# Mutating a nanobody against plasmid maintenance system killer

The target is the bacterial protein plasmid maintenance system killer.

Target sequence: MIKNIVGKITKDIAGKGTSKKFPKKLNDRAIFILMALSDVNDFKDLKKICEPPSLKIHKLKGSMKDYWSITIQKPWCIIFKYHRGDFIDVEIGDYHD

Starting nanobody, numbered sequentially along the chain: QVQLVESGGGLVQAGGSLRLSCAASGIIFSIYPMGWYRQAPGKERELVAGISSSGGARYYADSVKGRFTISRDNAKNTVYLQMNSLKPEDTAVYYCAALRLRRYLIDYWGQGTQVTVSS

Co-folded model of the target and the binder:
């Protein structure tokens, strides 16, 4: 379950389906990944959905080591923390690691 | 062969309602998230509503929130769009689409059904 979303891009996409700071061609993929996060009950089920060839899920390093990342299309990702079935601080962004 | 066949379009007065249906064949429907898109003349095709493969999660564009409802019946391989309080701005060709999160976004498109809302 998505507990909360963070940032203007994420709020714009979830609400309007588009954002000035996000490529329009990726809008729908981002929307459907957010829906997948809302639909899964277990993190292992999310990993099954994200297996090759297109969606990659991995843990971030360094200052963002508490975050996971799902690739929309490089460099764009959806990042989040995971706790007991909840996705926390879900955000669309351009994150390096 | 995969087919997505839309139906339920037509001419309706402003404030009226229509229900669109999209029957799918040739795919394992229950694993596909589904979307309704629309394209008005001279405009880009836009996502209007989306529904997860289980039906547990739904998306609506701001322009249709509170007026449109997406639903699915996986036993009938069918996705629906209930359109209420229709406005002339809703006039468009409406397309059903089957999506795949694990690969590319849209695998299959329907042929479209015309919705025309007169004032």
């Amino acid at each position: 379950m998505i507990k909360n979303i963070v940032g203007k891009i994420t709020k714009d996409i979830a609400g309007k389906g588009t954002s000035k700071k996000f490529p329009k061609k990726l809008n729908d993929r981002a929307i459907f990944i957010l829906m997948a996060l809302s639909d899964v009950n277990d993190f292992k089920d999310l990993k099954k959905i994200c297996e090759p060839p297109s969606l990659k899920i991995h843990k971030l390093k360094g200052s963002m080591k508490d975050y996971w990342s799902i690739t929309i299309q490089k460099p764009w990702c959806i990042i989040f923390k995971y706790h007991r079935g909840d996705f926390i601080d879900v955000e669309i962004g351009d994150y390096h690691d | 062969q995969v087919q997505l066949v839309e139906s339920g379009g037509g001419l309706v007065q402003a404030g009226g309602s229509l229900r669109l249906s999209c029957a799918a064949s040739g795919i394992i429907f229950s694993i596909y998230p589904m979307g309704w898109y629309r394209q008005a003349p001279g405009k880009e095709r836009e996502l209007v509503a989306g529904i997860s493969s289980s039906g547990g999660a739904r998306y609506y564009a701001d322009s249709v929130k509170g007026r449109f409802t997406i639903s699915r019946d996986n036993a009938k391989n069918t996705v629906y769009l209930q359109m209420n309080s229709l406005k002339p701005e809703d006039t468009a060709v409406y397309y059903c689409a089957a999506l795949r999160l694990r690969r590319y976004l849209i695998d299959y498109w329907g042929q479209g059904t015309q919705v025309t809302v007169s004032s």

All structures and binding effects described here are computed, not measured.

## Design 1: Y59M

The binder with Y59M is predicted to fall far short of the template, the best design so far and at this point the starting nanobody. Tyr59, in CDR2, hydrogen-bonds to the backbone of target Gly17 and packs against Gly17, Ile31 and Met35. Methionine has neither the ring nor the hydrogen-bond donor, which may explain the loss, though the mutant cannot be placed reliably on the target.

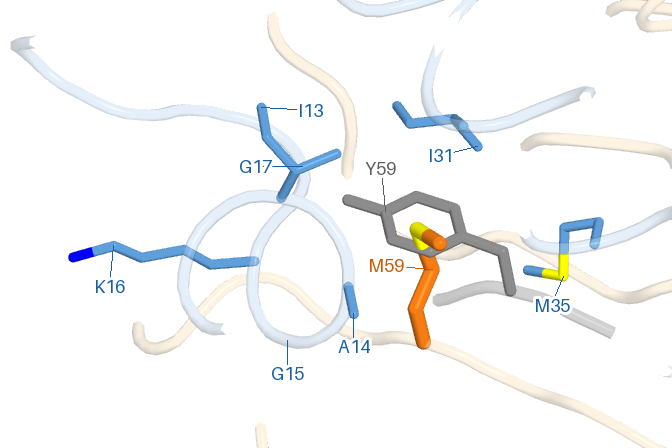
Y59M near target Gly17, Ile31 and Met35, with the old side chain gray, the new one orange and target residues blue. Dashes in these pictures mark polar contacts in a single prediction; only those that persist from model to model count as bonds in the text.

## Design 2: G56D

With G56D, the binder is expected to grip the target far worse. Gly56 in CDR2 only grazes target Asp39. The mutant's position is uncertain, but an aspartate here would bring negative charge close to that carboxylate, so repulsion is a plausible cause.

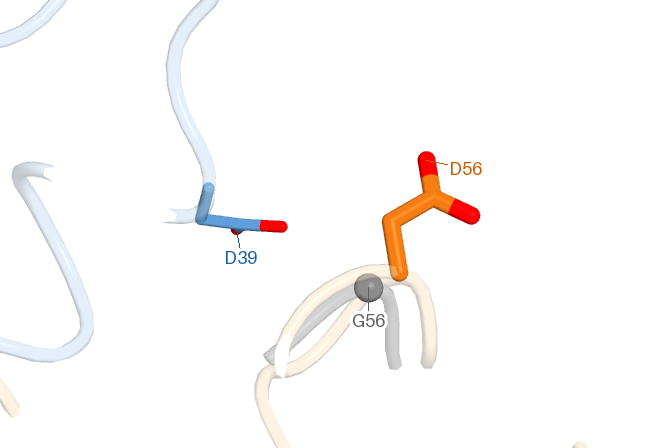
G56D beside target Asp39.

## Design 3: G50V

Carrying G50V, the binder is modelled to bind far worse than the template. Gly50 in CDR2 makes only glancing contact with target Met35, and no dependable complex emerges with valine. Its branched side chain may need more room than the interface offers.

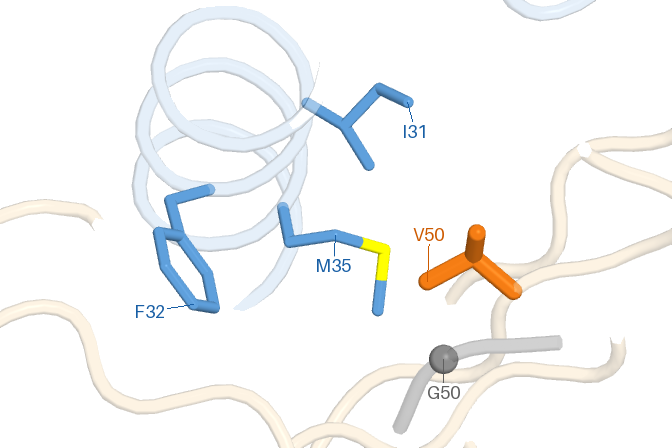
G50V with target Ile31, Phe32 and Met35.

## Design 4: M34P

M34P is predicted to be unfavorable for binding. Met34 in CDR1 scarcely reaches target Phe32, so direct contacts explain little, and the mutant's placement is unresolved. Proline lacks a backbone NH and could distort the strand that positions neighboring binder Pro33 against Phe32.

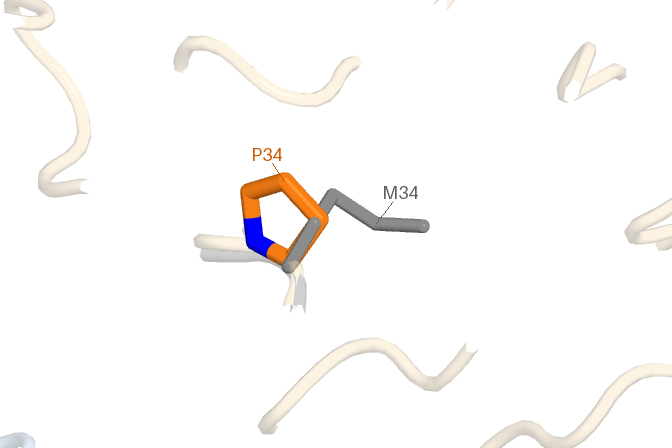
M34P, with no target residue close enough to be drawn.

## Design 5: R103H

Compared with the template, R103H produces about equivalent predicted binding. Arg103 in CDR3 just brushes target Arg29. Histidine forms a backbone hydrogen bond with Arg29 and rests against target Pro53, but these contacts bring no clear advantage, and the template keeps arginine.

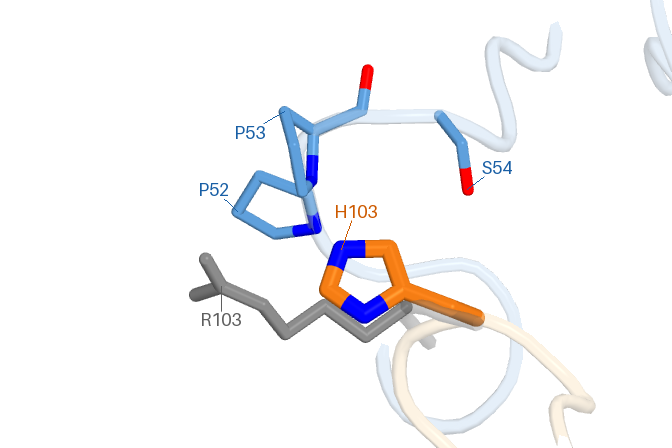
R103H near target Pro52, Pro53 and Ser54.

## Design 6: R103N

What R103N does, basically, is leave predicted binding as it was. Asn103 also replaces arginine's faint contact with a backbone hydrogen bond to target Arg29. Since a short, neutral side chain serves about as well, positive charge seems dispensable here. The template is unchanged.

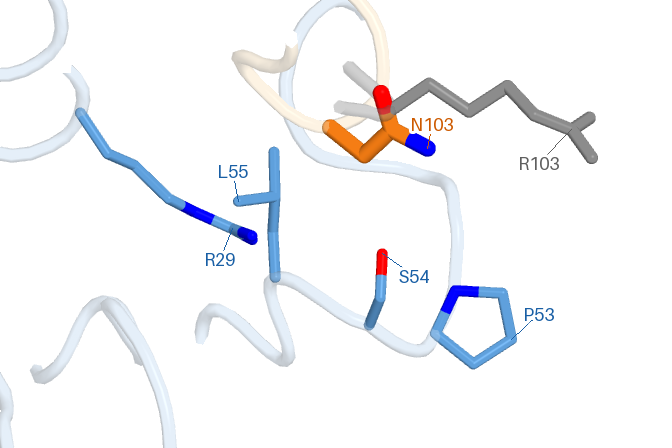
R103N with target Arg29, Pro53, Ser54 and Leu55.

## Design 7: S54Y

The binder with S54Y underperforms the template in the prediction. Ser54 in CDR2 hydrogen-bonds to target Asp39, while the mutant has no trustworthy binding orientation. Tyrosine also carries a hydroxyl, but holds it much farther from the backbone, probably too far to preserve that bond.

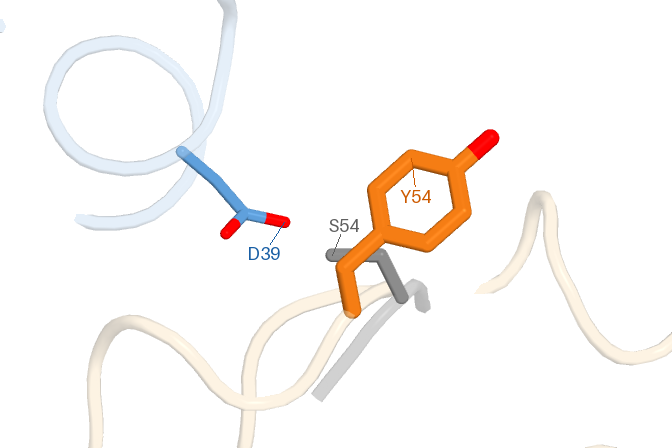
S54Y beside target Asp39.

## Design 8: S52E

With S52E, the binder's computed grip on the target is far worse. Ser52 in CDR2 sits against target Asp39 and hydrogen-bonds to it. The mutant's contacts cannot be read with confidence, but glutamate would replace a compact donor with a longer, negatively charged group, likely a poor partner for aspartate.

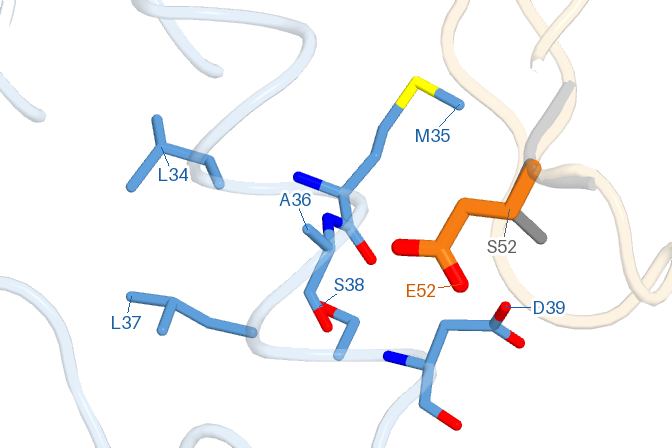
S52E, with the variant laid onto the earlier design's pose, near target Met35, Ala36, Ser38 and Asp39.

## Design 9: G50A

Carrying G50A, the binder is expected to bind much like the template. Where glycine hardly meets target Met35, alanine packs against both Phe32 and Met35. Binder Ser52 also gains contact with Met35, while binder Ala57 loses it. Taken with G50V, this suggests room for a methyl group but little more. Gly50 stays.

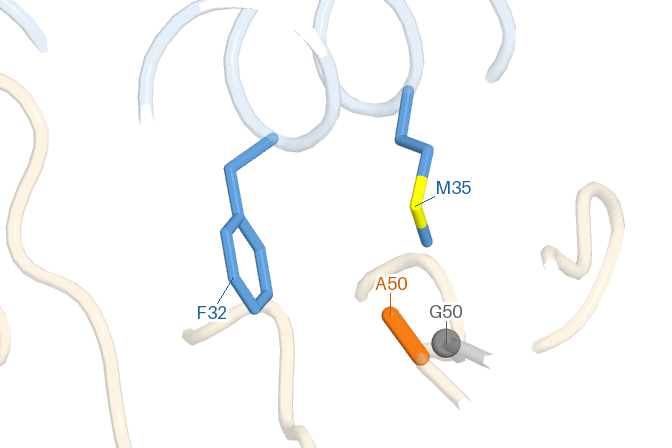
G50A with target Phe32 and Met35.

## Design 10: L101M

L101M is roughly neutral for predicted binding. Leu101 in CDR3 lies against target Phe32, Ile33 and Ala36. Methionine keeps Phe32 and Ile33 and trades Ala36 for Ile49, apparently an even exchange on this hydrophobic surface. The template keeps leucine.

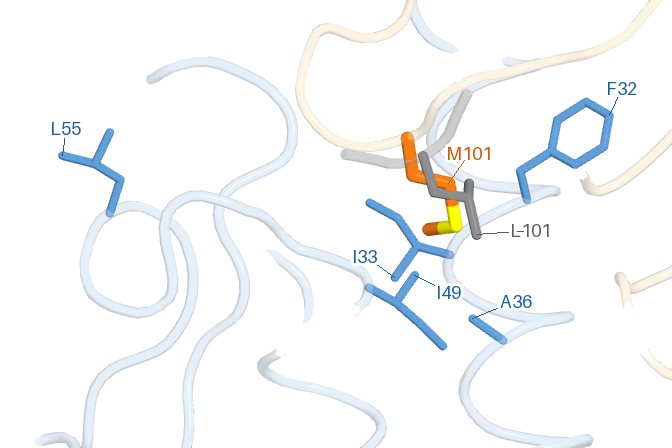
L101M among target Phe32, Ile33, Ala36, Ile49 and Leu55.

## Design 11: G35H

Relative to the template, G35H produces far looser computed binding. Gly35 in CDR1 lies at the edge of contact with target Phe32. No reliable complex is obtained with histidine, whose ring may occupy space that Phe32 needs.

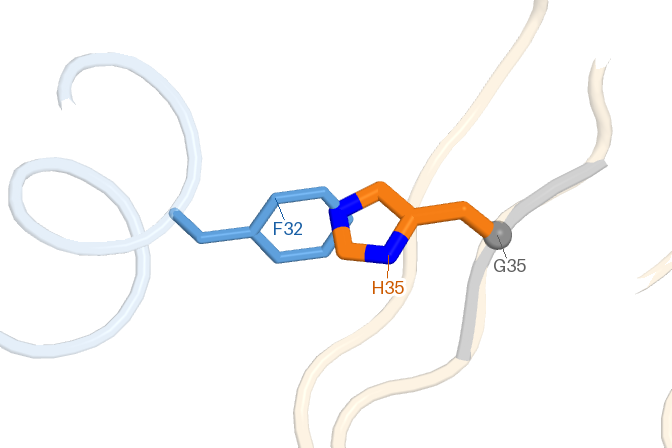
G35H, with the variant laid onto the earlier design's pose, beside target Phe32.

## Design 12: R103K

R103K leaves predicted binding essentially where it was. Lysine retains the positive charge and, like histidine and asparagine, turns a marginal contact with target Arg29 into a backbone hydrogen bond. The similar results for such different residues suggest that this side chain matters little. Arg103 remains.

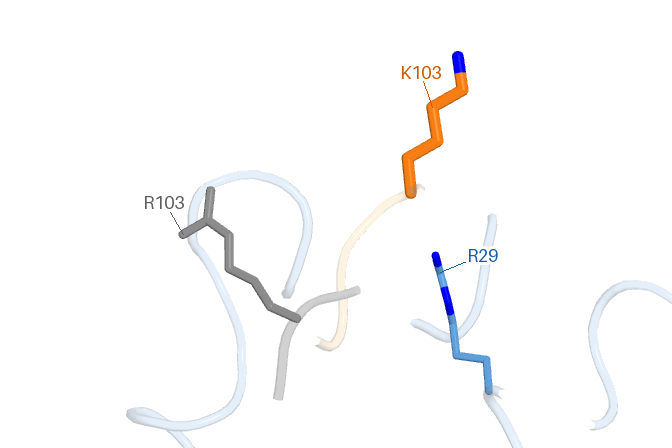
R103K, with the old binder laid onto the new pose, near target Arg29.

## Design 13: Y59L

The binder with Y59L is predicted to underperform the template, and its position on the target is uncertain. Leucine could in principle pack against target Ile31 and Met35, but it cannot reproduce tyrosine's hydrogen bond to the Gly17 backbone. As with methionine, hydrophobicity alone seems insufficient.

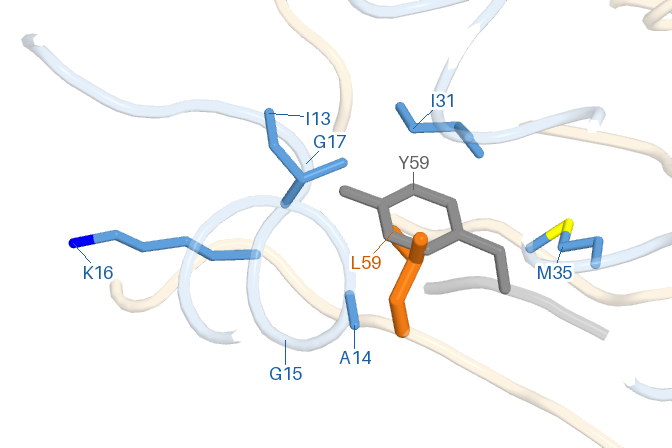
Y59L near target Gly17, Ile31 and Met35.

## Design 14: S52L

With S52L, the binder is modelled to grip the target worse. Leucine removes the hydroxyl that bonds to target Asp39, and the mutant finds no well-defined placement. Both leucine and glutamate add bulk and give up a donor, which may be their shared problem. Charge repulsion could explain glutamate's larger penalty.

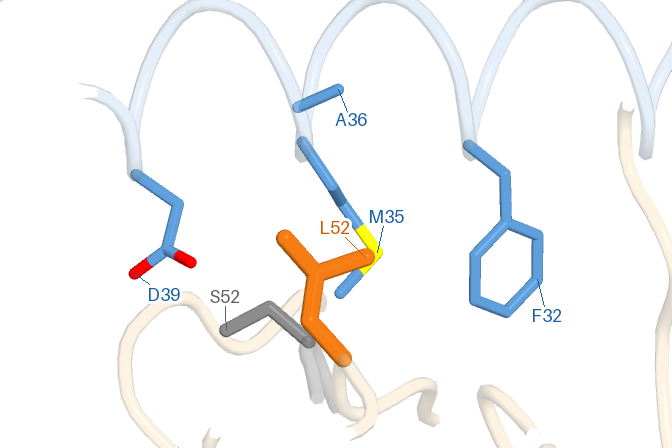
S52L with target Phe32, Met35, Ala36 and Asp39.

## Design 15: Y59W

Carrying Y59W, the binder is predicted to bind better than the template, and this design becomes the new template. Tyrosine's hydrogen bond to the target's Gly17 backbone gives way to one between tryptophan and the backbone of target Ala14. Packing against Gly17 and Ile31 persists, though the Met35 contact drops out in this model.

Unlike methionine and leucine, tyrosine and tryptophan each combine a flat aromatic surface with a hydrogen-bond donor. That pairing appears to suit a site where exposed backbone lies beside hydrophobic side chains, and tryptophan's broader ring may fit it better.

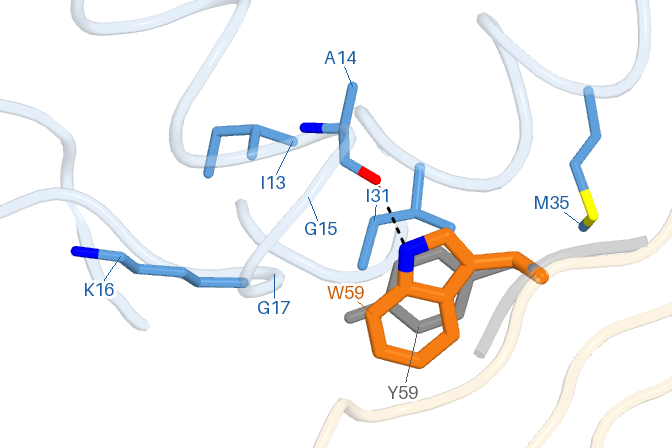
Y59W near target Ala14, Gly17, Ile31 and Met35.

## Design 16: G35S

G35S is predicted to be strongly unfavorable for binding relative to the Trp59 template. The mutant yields no credible complex, and glycine's slight contact with target Phe32 does not itself explain so large a loss. Because small serine and bulky histidine both fare so badly, there may be no room for a side chain here.

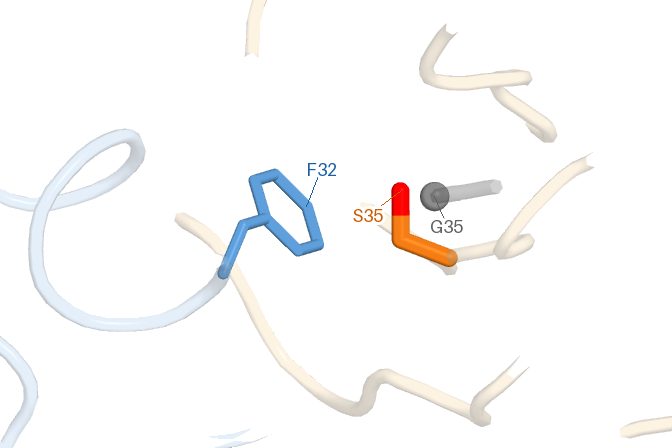
G35S beside target Phe32.

## Design 17: L101P

Compared with the template, L101P produces far tighter predicted binding, and it is carried forward alongside Y59W. In the Trp59 template, Leu101 forms a backbone hydrogen bond with target Arg29 and packs against Phe32, Ile33 and Ile49. Proline makes no persistent contact with the target.

Other contacts shift, however. Binder Tyr104 leaves target Arg29 and settles against Phe32, binder Arg102 meets target Lys48, and binder Asp62 meets target Lys16. Binder Ser52 loses its packing against target Asp39, and binder Ser54 loses a backbone hydrogen bond to that residue.

Proline restricts backbone rotation, so it may favor a CDR3 shape that presents Tyr104 to the surface leucine covered. That inference fits the neutral result for methionine, which adds no such constraint.

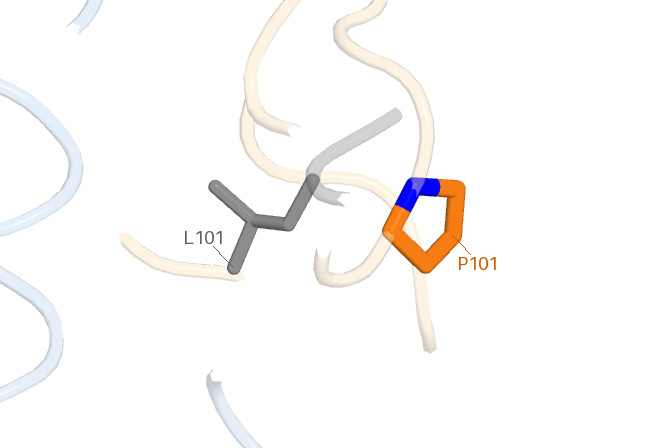
L101P, with the old binder laid onto the new pose and no target residue close enough to be drawn.

## The resulting nanobody

The best design overall carries Y59W and L101P. It is predicted to bind far better than the starting nanobody, with moderate confidence in the modelled interface.

Final sequence: QVQLVESGGGLVQAGGSLRLSCAASGIIFSIYPMGWYRQAPGKERELVAGISSSGGARWYADSVKGRFTISRDNAKNTVYLQMNSLKPEDTAVYYCAALRPRRYLIDYWGQGTQVTVSS

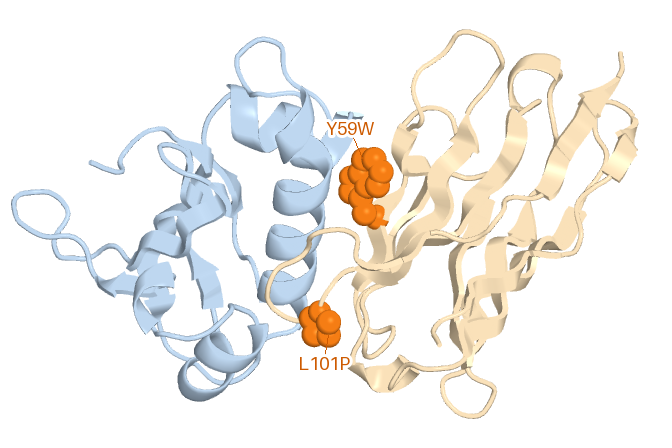
The whole final complex, with the target pale blue, the binder pale orange and side chains that differ from the start as orange spheres.

## What this target wants from a binder

The predictions favor covering the target's helical face around Phe32 with nonpolar and aromatic side chains. In the final model, binder Pro33, Leu47, Leu99 and Tyr104 surround Phe32, and Tyr104 extends over target Ile33, Ala36 and Ile49. Proline is preferred at binder position 101, probably for the loop shape it supports.

At binder position 59, the predictions favor an aromatic hydrogen-bond donor, tryptophan above tyrosine. In the final model, Trp59 bonds to the target's Ala14 backbone and lies against Gly17, Ile31 and Met35. Small hydroxyl side chains suit binder positions 52 and 54, where serines bond to target Asp39.

Other polar contacts flank this core. Binder Tyr37 hydrogen-bonds to target Asp28 and binder Lys65 to the target's Gly15 backbone, while binder Glu44 forms a salt bridge with target Lys24. No mutation tests these, so their value is unknown. Binder Arg103 forms a salt bridge with target Glu51 in the final model, although histidine, asparagine and lysine serve about equally well on the starting template.

The predictions favor keeping glycine at binder position 35 and nothing larger than alanine at 50. They disfavor acidic residues at 52 and 56 near target Asp39, bulky replacements for Ser52 and Ser54, aliphatic side chains at 59, and proline at 34.